The target was an Hpt domain-containing protein from Eubacteriales: MLKFLEDKSCGLLRTSMAEKNYEEAFRAAHTIKGVCQNLRFTRLGKSSSRLSDALHHGWTPEADTLLEQVRADHLAVTAAIRTFQEECEGE

The starting binder was a nanobody, numbered here sequentially along its chain: EVQLQASGGGLVQAGGSLRLSCAASGSLSNYNVLAWYRQSPGKERELVAKSLGVLTRYADSVKGRFTISNDAAKNTVDLQMNSLKPEDTAVYYCNAGGYYPGPDGYESESVWGQGTQVTVSS

This is the structural model for those sequences.
């Protein structure tokens, strides 16, 4: 689980989209999707899959909206993981 | 709104096994953390087991004896309880907690089920 927090794919996704490097953005979204499937993070898995599909053949008009959904879901999952670990430690 | 219903409790002799099940009236896929708690008479409610995706955590008193699992097809979260002890006697409650995107990054919520009595006799 700590490896999810250390995974740089969300940062790479944001940077690649800002630089219009859609090949790298596609790979980052695809990586996030795969991690979510292995860990069963359903909401982030769905949003990253949609973004990956939208970027498969280059940029589409929907990509910026889908990026924001992925970023929001990533924040929520990150918060859930940190709370999950803290509840075990704090009681 | 999701409603949770715990079932599977009963009377069992020490050393026995029970399987508790928590059925949801709506989709559990919108909830990140699924948990079982228990409360004995005169004590505060305590965590027994919780899961987040494939991650699981257990109270020390039940490690190696209890197993939490979920079944997305049945929309349930279960607690398999083996090698039961009289100290496990309690009302067991299931809980579902969610973390969602919100204006300040995320919002959280939780839902509790009604409890099911587990009684372990000597």
């Amino acid at each position: 689980m700590l490896k999810f927090l250390e995974d740089k794919s969300c940062g790479l996704l944001r940077t690649s989209m800002a630089e219009k490097n859609y090949e790298e953005a596609f790979r980052a979204a695809h990586t996030i999707k795969g991690v979510c499937q292995n860990l069963r993070f359903t909401r982030l898995g769905k949003s990253s899959s949609r973004l990956s599909d939208a970027l498969h053949h280059g940029w589409t008009p929907e990509a910026d909206t889908l990026l924001e959904q992925v970023r929001a879901d990533h924040l929520a999952v990150t918060a859930a993981i940190r709370t999950f670990q803290e509840e075990c430690e704090g009681e | 709104e999701v409603q949770l219903q715990a079932s599977g409790g009963g009377l069992v002799q020490a050393g026995g096994s029970l399987r508790l099940s928590c059925a949801a009236s709506g989709s559990l896929s919108n909830y990140n953390v699924l948990a079982w708690y228990r409360q004995s008479p005169g004590k505060e409610r305590e965590l027994v087991a919780k899961s987040l995706g494939v991650l699981t955590r257990y109270a020390d008193s039940v490690k190696g004896r209890f197993t939490i699992s979920n079944d997305a097809a049945k929309n349930t979260v279960d607690l398999q309880m083996n090698s039961l002890k009289p100290e496990d006697t309690a009302v067991y409650y299931c809980n579902a907690g969610g973390y969602y995107p919100g204006p300040d990054g995320y919002e959280s919520e939780s839902v509790w089920g009604q409890g099911t009595q587990v009684t372990v006799s000597s």

The site was largely helical. The binder's CDR2 lay against target residues Leu39 to Phe41 and Phe84, while CDR3 followed the alanine-rich target helix from Ala72 to Thr83. All structures and binding effects described here were computed, not measured.

V33I, in CDR1, was strongly favored by the calculation. Valine had touched only the target's Phe84, whereas isoleucine also reached Thr83. The extra carbon probably filled space beside the helix while preserving a branched, nonpolar shape. This mutant became the best design so far.

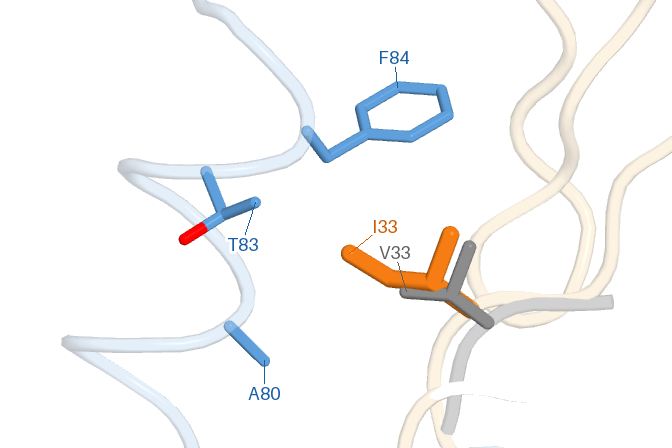
V33I beside target Ala80, Thr83 and Phe84, with the old side chain gray, the new one orange and target residues blue. Throughout, dashed lines are the polar contacts of just the one model drawn; the text follows the consensus of the predictions, so the two can differ.

Y99H, in CDR3, was expected to hurt and was dropped. Histidine still lay on the target's Ala76, Ala79, Ala80 and Thr83, but lost tyrosine's hydrogen bond to Thr83. The shorter, more polar ring may also have suited the alanine methyl groups less well.

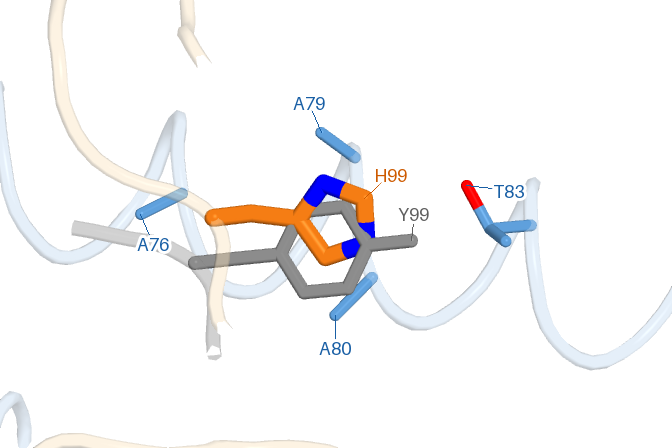
Y99H with target Ala76, Ala79, Ala80 and Thr83.

L55F, in CDR2, left the prediction about level, so leucine stayed. Both side chains touched the target's Phe84, and the ring traded Leu2 for Met1 and Leu39. One hydrophobic arrangement apparently served as well as the other.

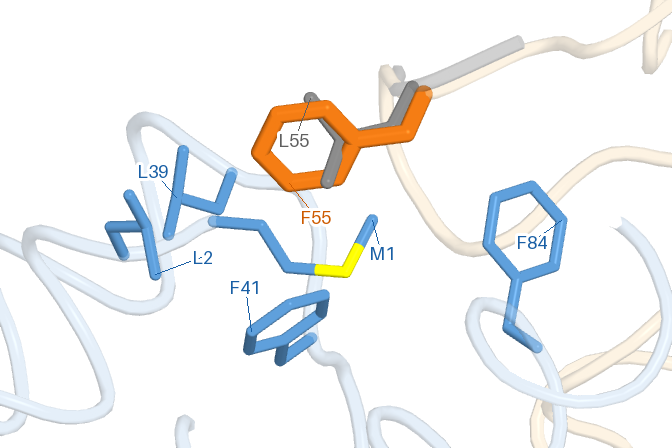
L55F with target Met1, Leu2, Leu39, Phe41 and Phe84.

The calculation strongly disfavored G53W, which was discarded. This CDR2 glycine had only grazed the target's Leu39, Arg40 and Phe41, and with tryptophan no reliable complex emerged. The loop probably ran too close to the target to admit an indole ring.

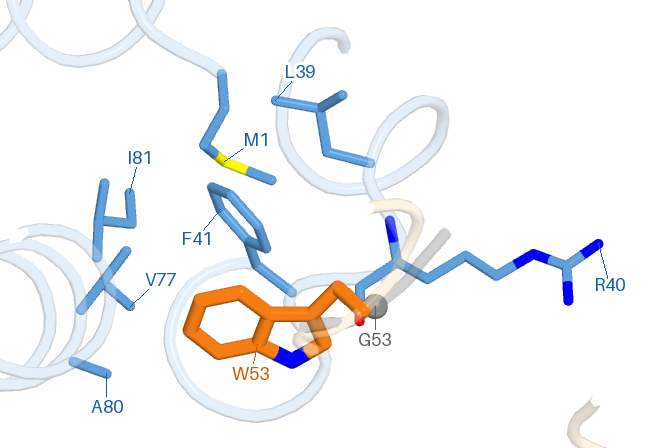
G53W near target Leu39, Arg40 and Phe41.

N32Y, in CDR1, was disfavored and set aside. Tyrosine preserved asparagine's contact with the target's Ala80 and added Phe41 and Val77. The wider contact did not explain the decline, though a long side chain may have fitted awkwardly here.

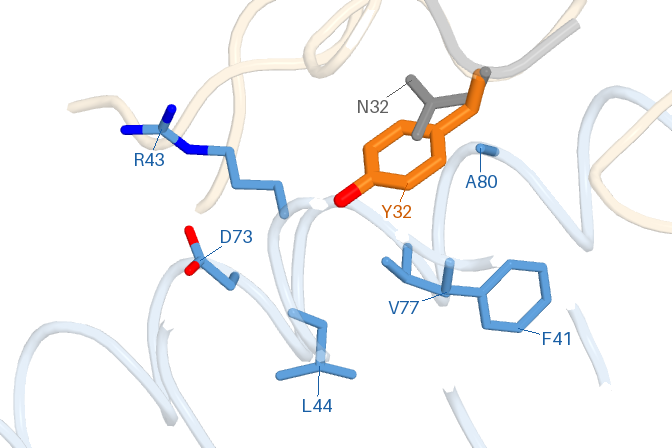
N32Y with target Phe41, Val77 and Ala80.

N32K was expected to hurt badly and was also dropped. Lysine still touched the target's Ala80, but the binder's Tyr99 lost its hydrogen bond to target Thr83, and its Tyr106 left target Ala76. A long, charged side chain seemed to disturb the seating of CDR3. Both replacements suggested that compact asparagine fitted better.

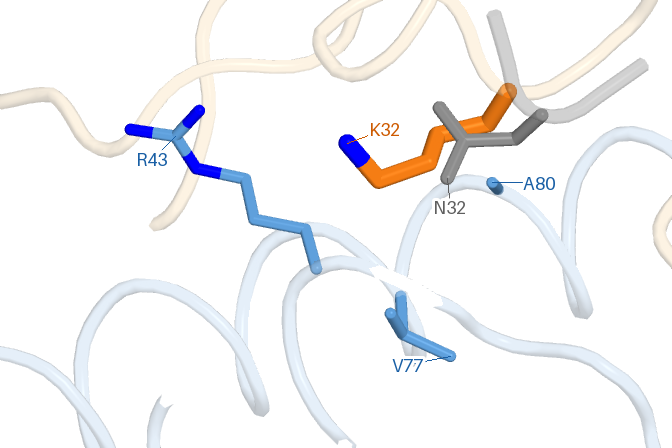
N32K with target Arg43, Val77 and Ala80.

G97L, at the base of CDR3, was favored by the calculation. Glycine had made no consistent target contact, and leucine merely brushed the target's Thr83. So little contact hardly accounted for the gain, which may have come from steadying the loop. Leu97 joined Ile33 in the best design so far.

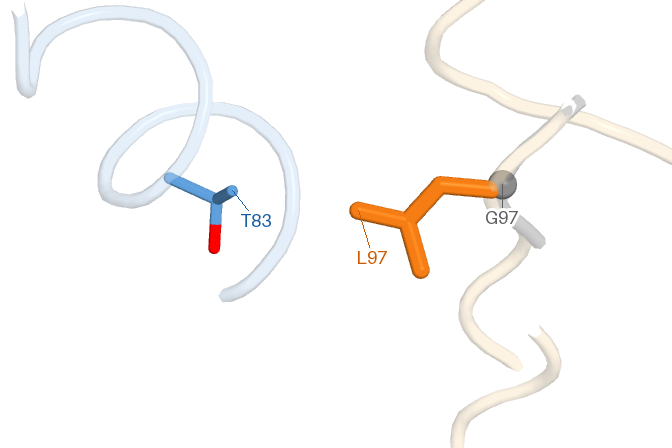
G97L beside target Thr83.

V54I+L55N+L97P was strongly disfavored and went no further. Ile54 kept valine's backbone hydrogen bond to the target's Leu39 and its packing on Leu39 and Arg40. Asn55 put a polar amide against target Met1 and Phe84, and Pro97 gave up the light touch on Thr83. The binder's Tyr100 and Pro101 lost target Arg43 and Ala72, respectively, although its Lys50 gained a salt bridge to target Glu87. Polarity in a hydrophobic patch or a proline-distorted CDR3 could have been responsible, but the effects were not separable.

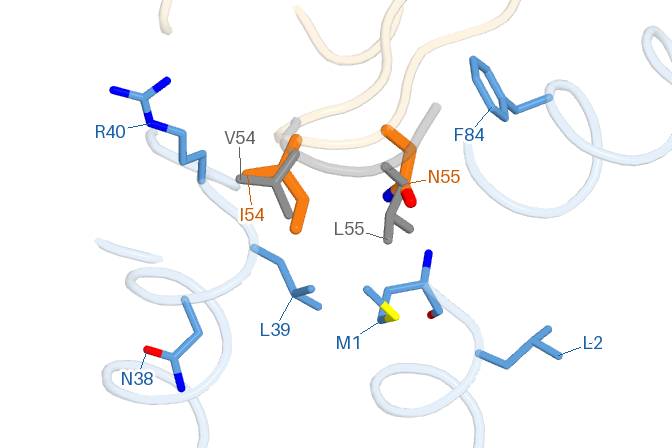
V54I and L55N with target Met1, Leu2, Leu39, Arg40 and Phe84.

G53S was expected to hurt, and glycine was retained. Serine made a hydrogen bond to the backbone of the target's Leu39 and touched Phe41. However, the binder's neighboring Val54 lost its own backbone bond to Leu39, along with its packing on Leu39 and Arg40. Even a small side chain appeared to displace this turn, in keeping with the tryptophan result.

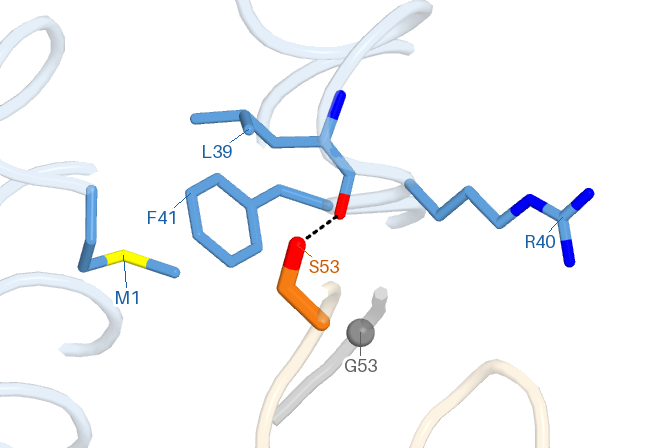
G53S with target Met1, Leu39, Arg40 and Phe41.

L55F, now in the presence of Leu97, was again neither favored nor disfavored and was not adopted. The ring touched the target's Met1, Leu39, Phe41 and Phe84, where leucine had touched Leu2 and Phe84. In CDR1, Ser29 gained contact with target Thr42, Ile33 reached target Ala80, and the Asn30 backbone bonded to target Arg43. This broader interface brought no predicted advantage.

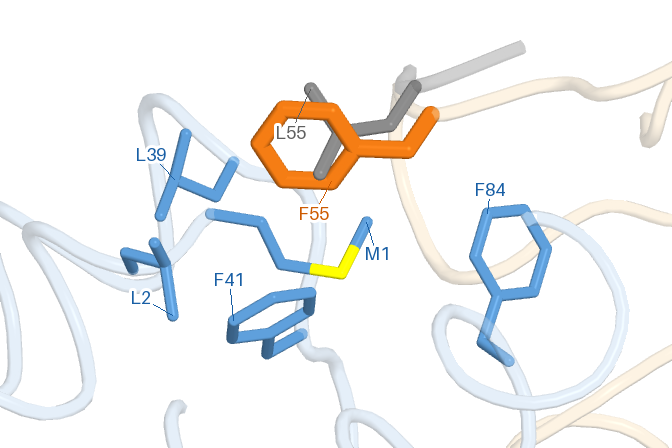
L55F with target Met1, Leu2, Leu39, Phe41 and Phe84.

G105A, in CDR3, was expected to make little difference and was left out. Like glycine, alanine only skimmed the target's Leu75, so the methyl group seemed to find little to pack against.

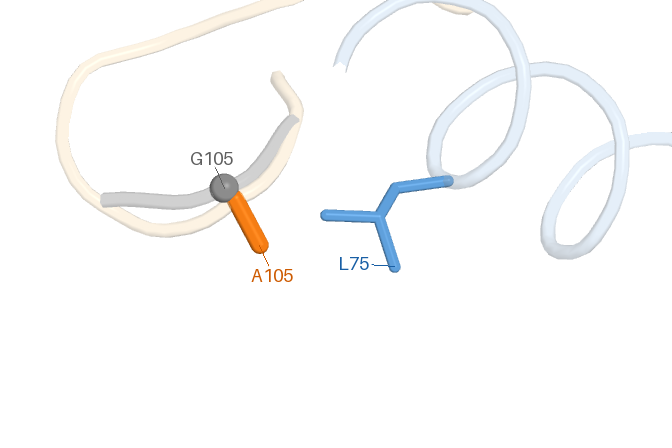
G105A beside target Leu75.

The calculation favored L55F+P101W+Y106M. Phe55 and CDR1 made the same contacts as with L55F alone. In CDR3, Trp101 kept proline's contact with the target's Ala72, Met106 kept tyrosine's contacts with Ala76 and Ala79, and both newly reached Leu75. Because L55F alone had been neutral, better nonpolar coverage of Leu75 was a plausible source of the gain, though neither CDR3 replacement was tested singly. All three entered the best design so far.

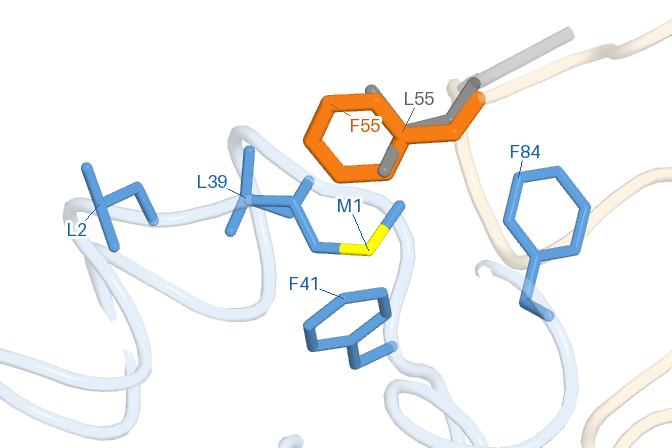
L55F, from the triple mutant, with target Met1, Leu2, Leu39, Phe41 and Phe84.

F55L+Y99I+Y100D was expected to hurt greatly and was not kept. Leu55 returned to the target's Leu2 and Phe84. Ile99 held only Ala79 and Ala80 of the target helix, losing tyrosine's hydrogen bond to Thr83 and its backbone bond to Arg43. Asp100 exchanged packing on target Arg43 for a salt bridge, and the binder's Met106 slipped off target Leu75 and Ala76. Since leucine had served well at position 55 before, the CDR3 replacements were the likelier cause.

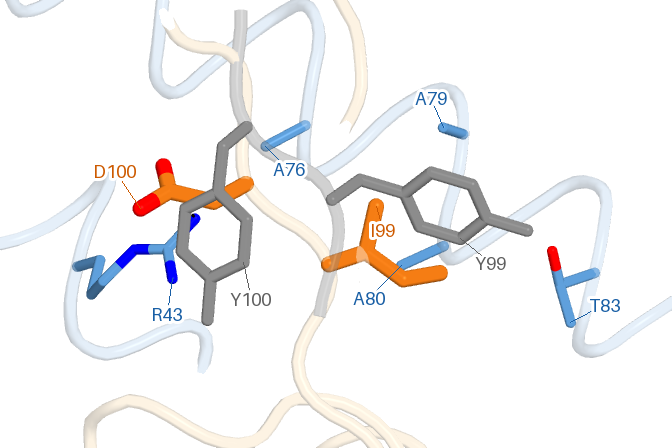
Y99I and Y100D with target Arg43, Ala76, Ala79, Ala80 and Thr83.

F55V was strongly disfavored, so phenylalanine stayed. Valine still touched the target's Met1 and Phe84 but fell short of Leu39 and Phe41, and the binder's Asn30 and Tyr100 both lost target Arg43. Leucine had also managed without Leu39 and Phe41, so the trouble was more probably valine's shorter reach into the patch or its branching next to the backbone.

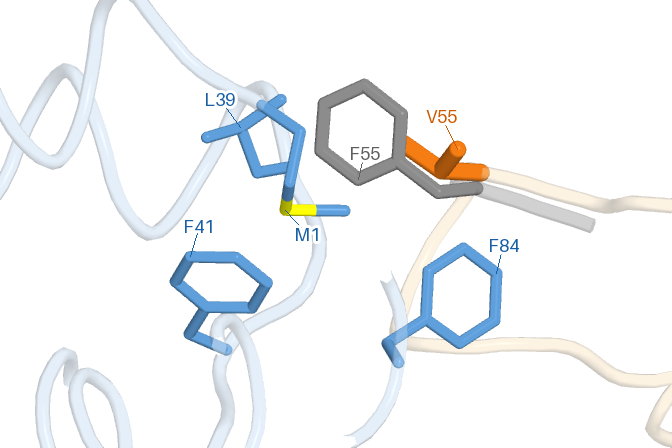
F55V with target Met1, Leu39, Phe41 and Phe84.

S51A+L52Y+F55G, all in CDR2, was heavily disfavored by the calculation and was abandoned. No dependable binding geometry was found. Ser51 had scarcely met the target's Phe84, but Leu52 had nestled among target Phe41, Ala80, Ile81 and Phe84. Tyrosine may have crowded that hollow while glycine emptied the adjoining patch, though no single replacement could be blamed.

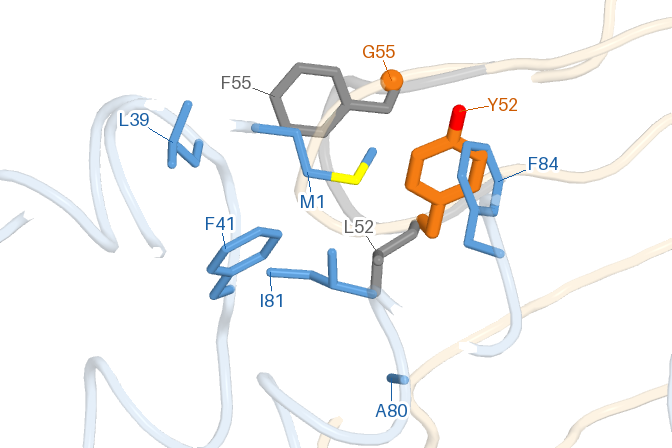
L52Y and F55G, laid onto the earlier design's pose, with target Met1, Leu39, Phe41, Ala80, Ile81 and Phe84.

L52A+R57K+Y99S was expected to hurt severely and was dropped. Its placement on the target was likewise uncertain. The mutant shortened Leu52 in its hollow, removed the Tyr99 ring from the helix, and replaced Arg57, which had packed on the target's Phe84 and bonded to its backbone. Weakening several anchors together probably left too little to define the interface.

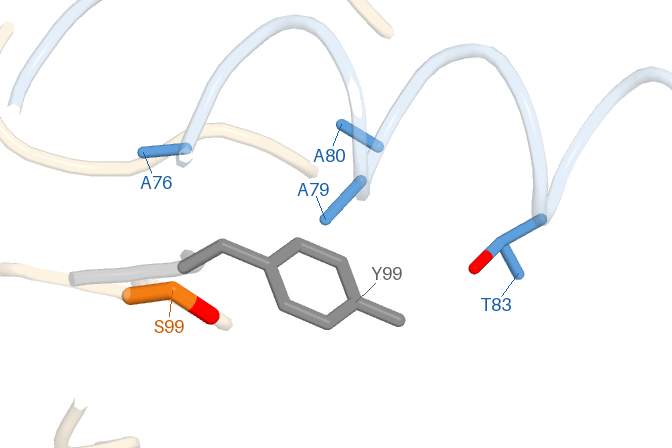
Y99S with target Ala76, Ala79, Ala80 and Thr83.

The best design overall carried V33I+L55F+G97L+P101W+Y106M. It was strongly favored over the starting nanobody, and its interface was predicted with confidence.

Its sequence was: EVQLQASGGGLVQAGGSLRLSCAASGSLSNYNILAWYRQSPGKERELVAKSLGVFTRYADSVKGRFTISNDAAKNTVDLQMNSLKPEDTAVYYCNALGYYWGPDGMESESVWGQGTQVTVSS

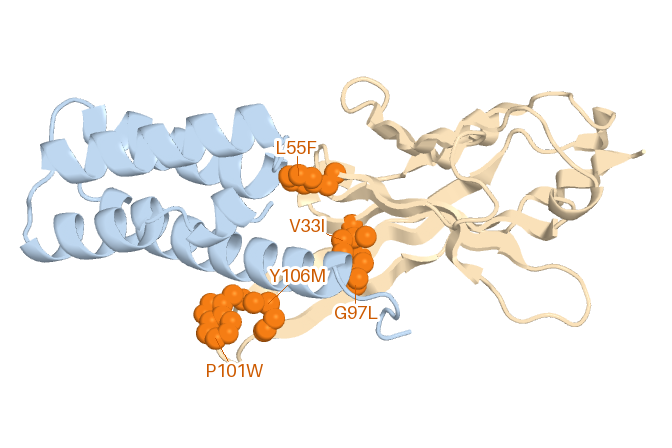
The final complex, with the target pale blue, the binder pale orange and side chains that differ from the start as orange spheres.

The predictions favored a binder that enclosed the target's Phe84 and neighboring nonpolar surface with well-fitted hydrophobic side chains: isoleucine at binder position 33, leucine at 52, and leucine or phenylalanine at 55. The binder's Lys50 and Arg57 supplied hydrogen bonds to the backbone of that phenylalanine, and Gly53 appeared to let Val54 pair with the backbone of target Leu39. Along the target helix, the calculations preferred tyrosine at binder position 99, covering the alanines and bonding to Thr83, with leucine at 97 and, as a set, tryptophan at 101 and methionine at 106 beside target Leu75.

They argued against side chains at binder position 53, long residues in place of Asn32, valine at 55 and loss of the tyrosine at 99. New hydrogen bonds or salt bridges did not compensate, in these models, when the surrounding packing was lost.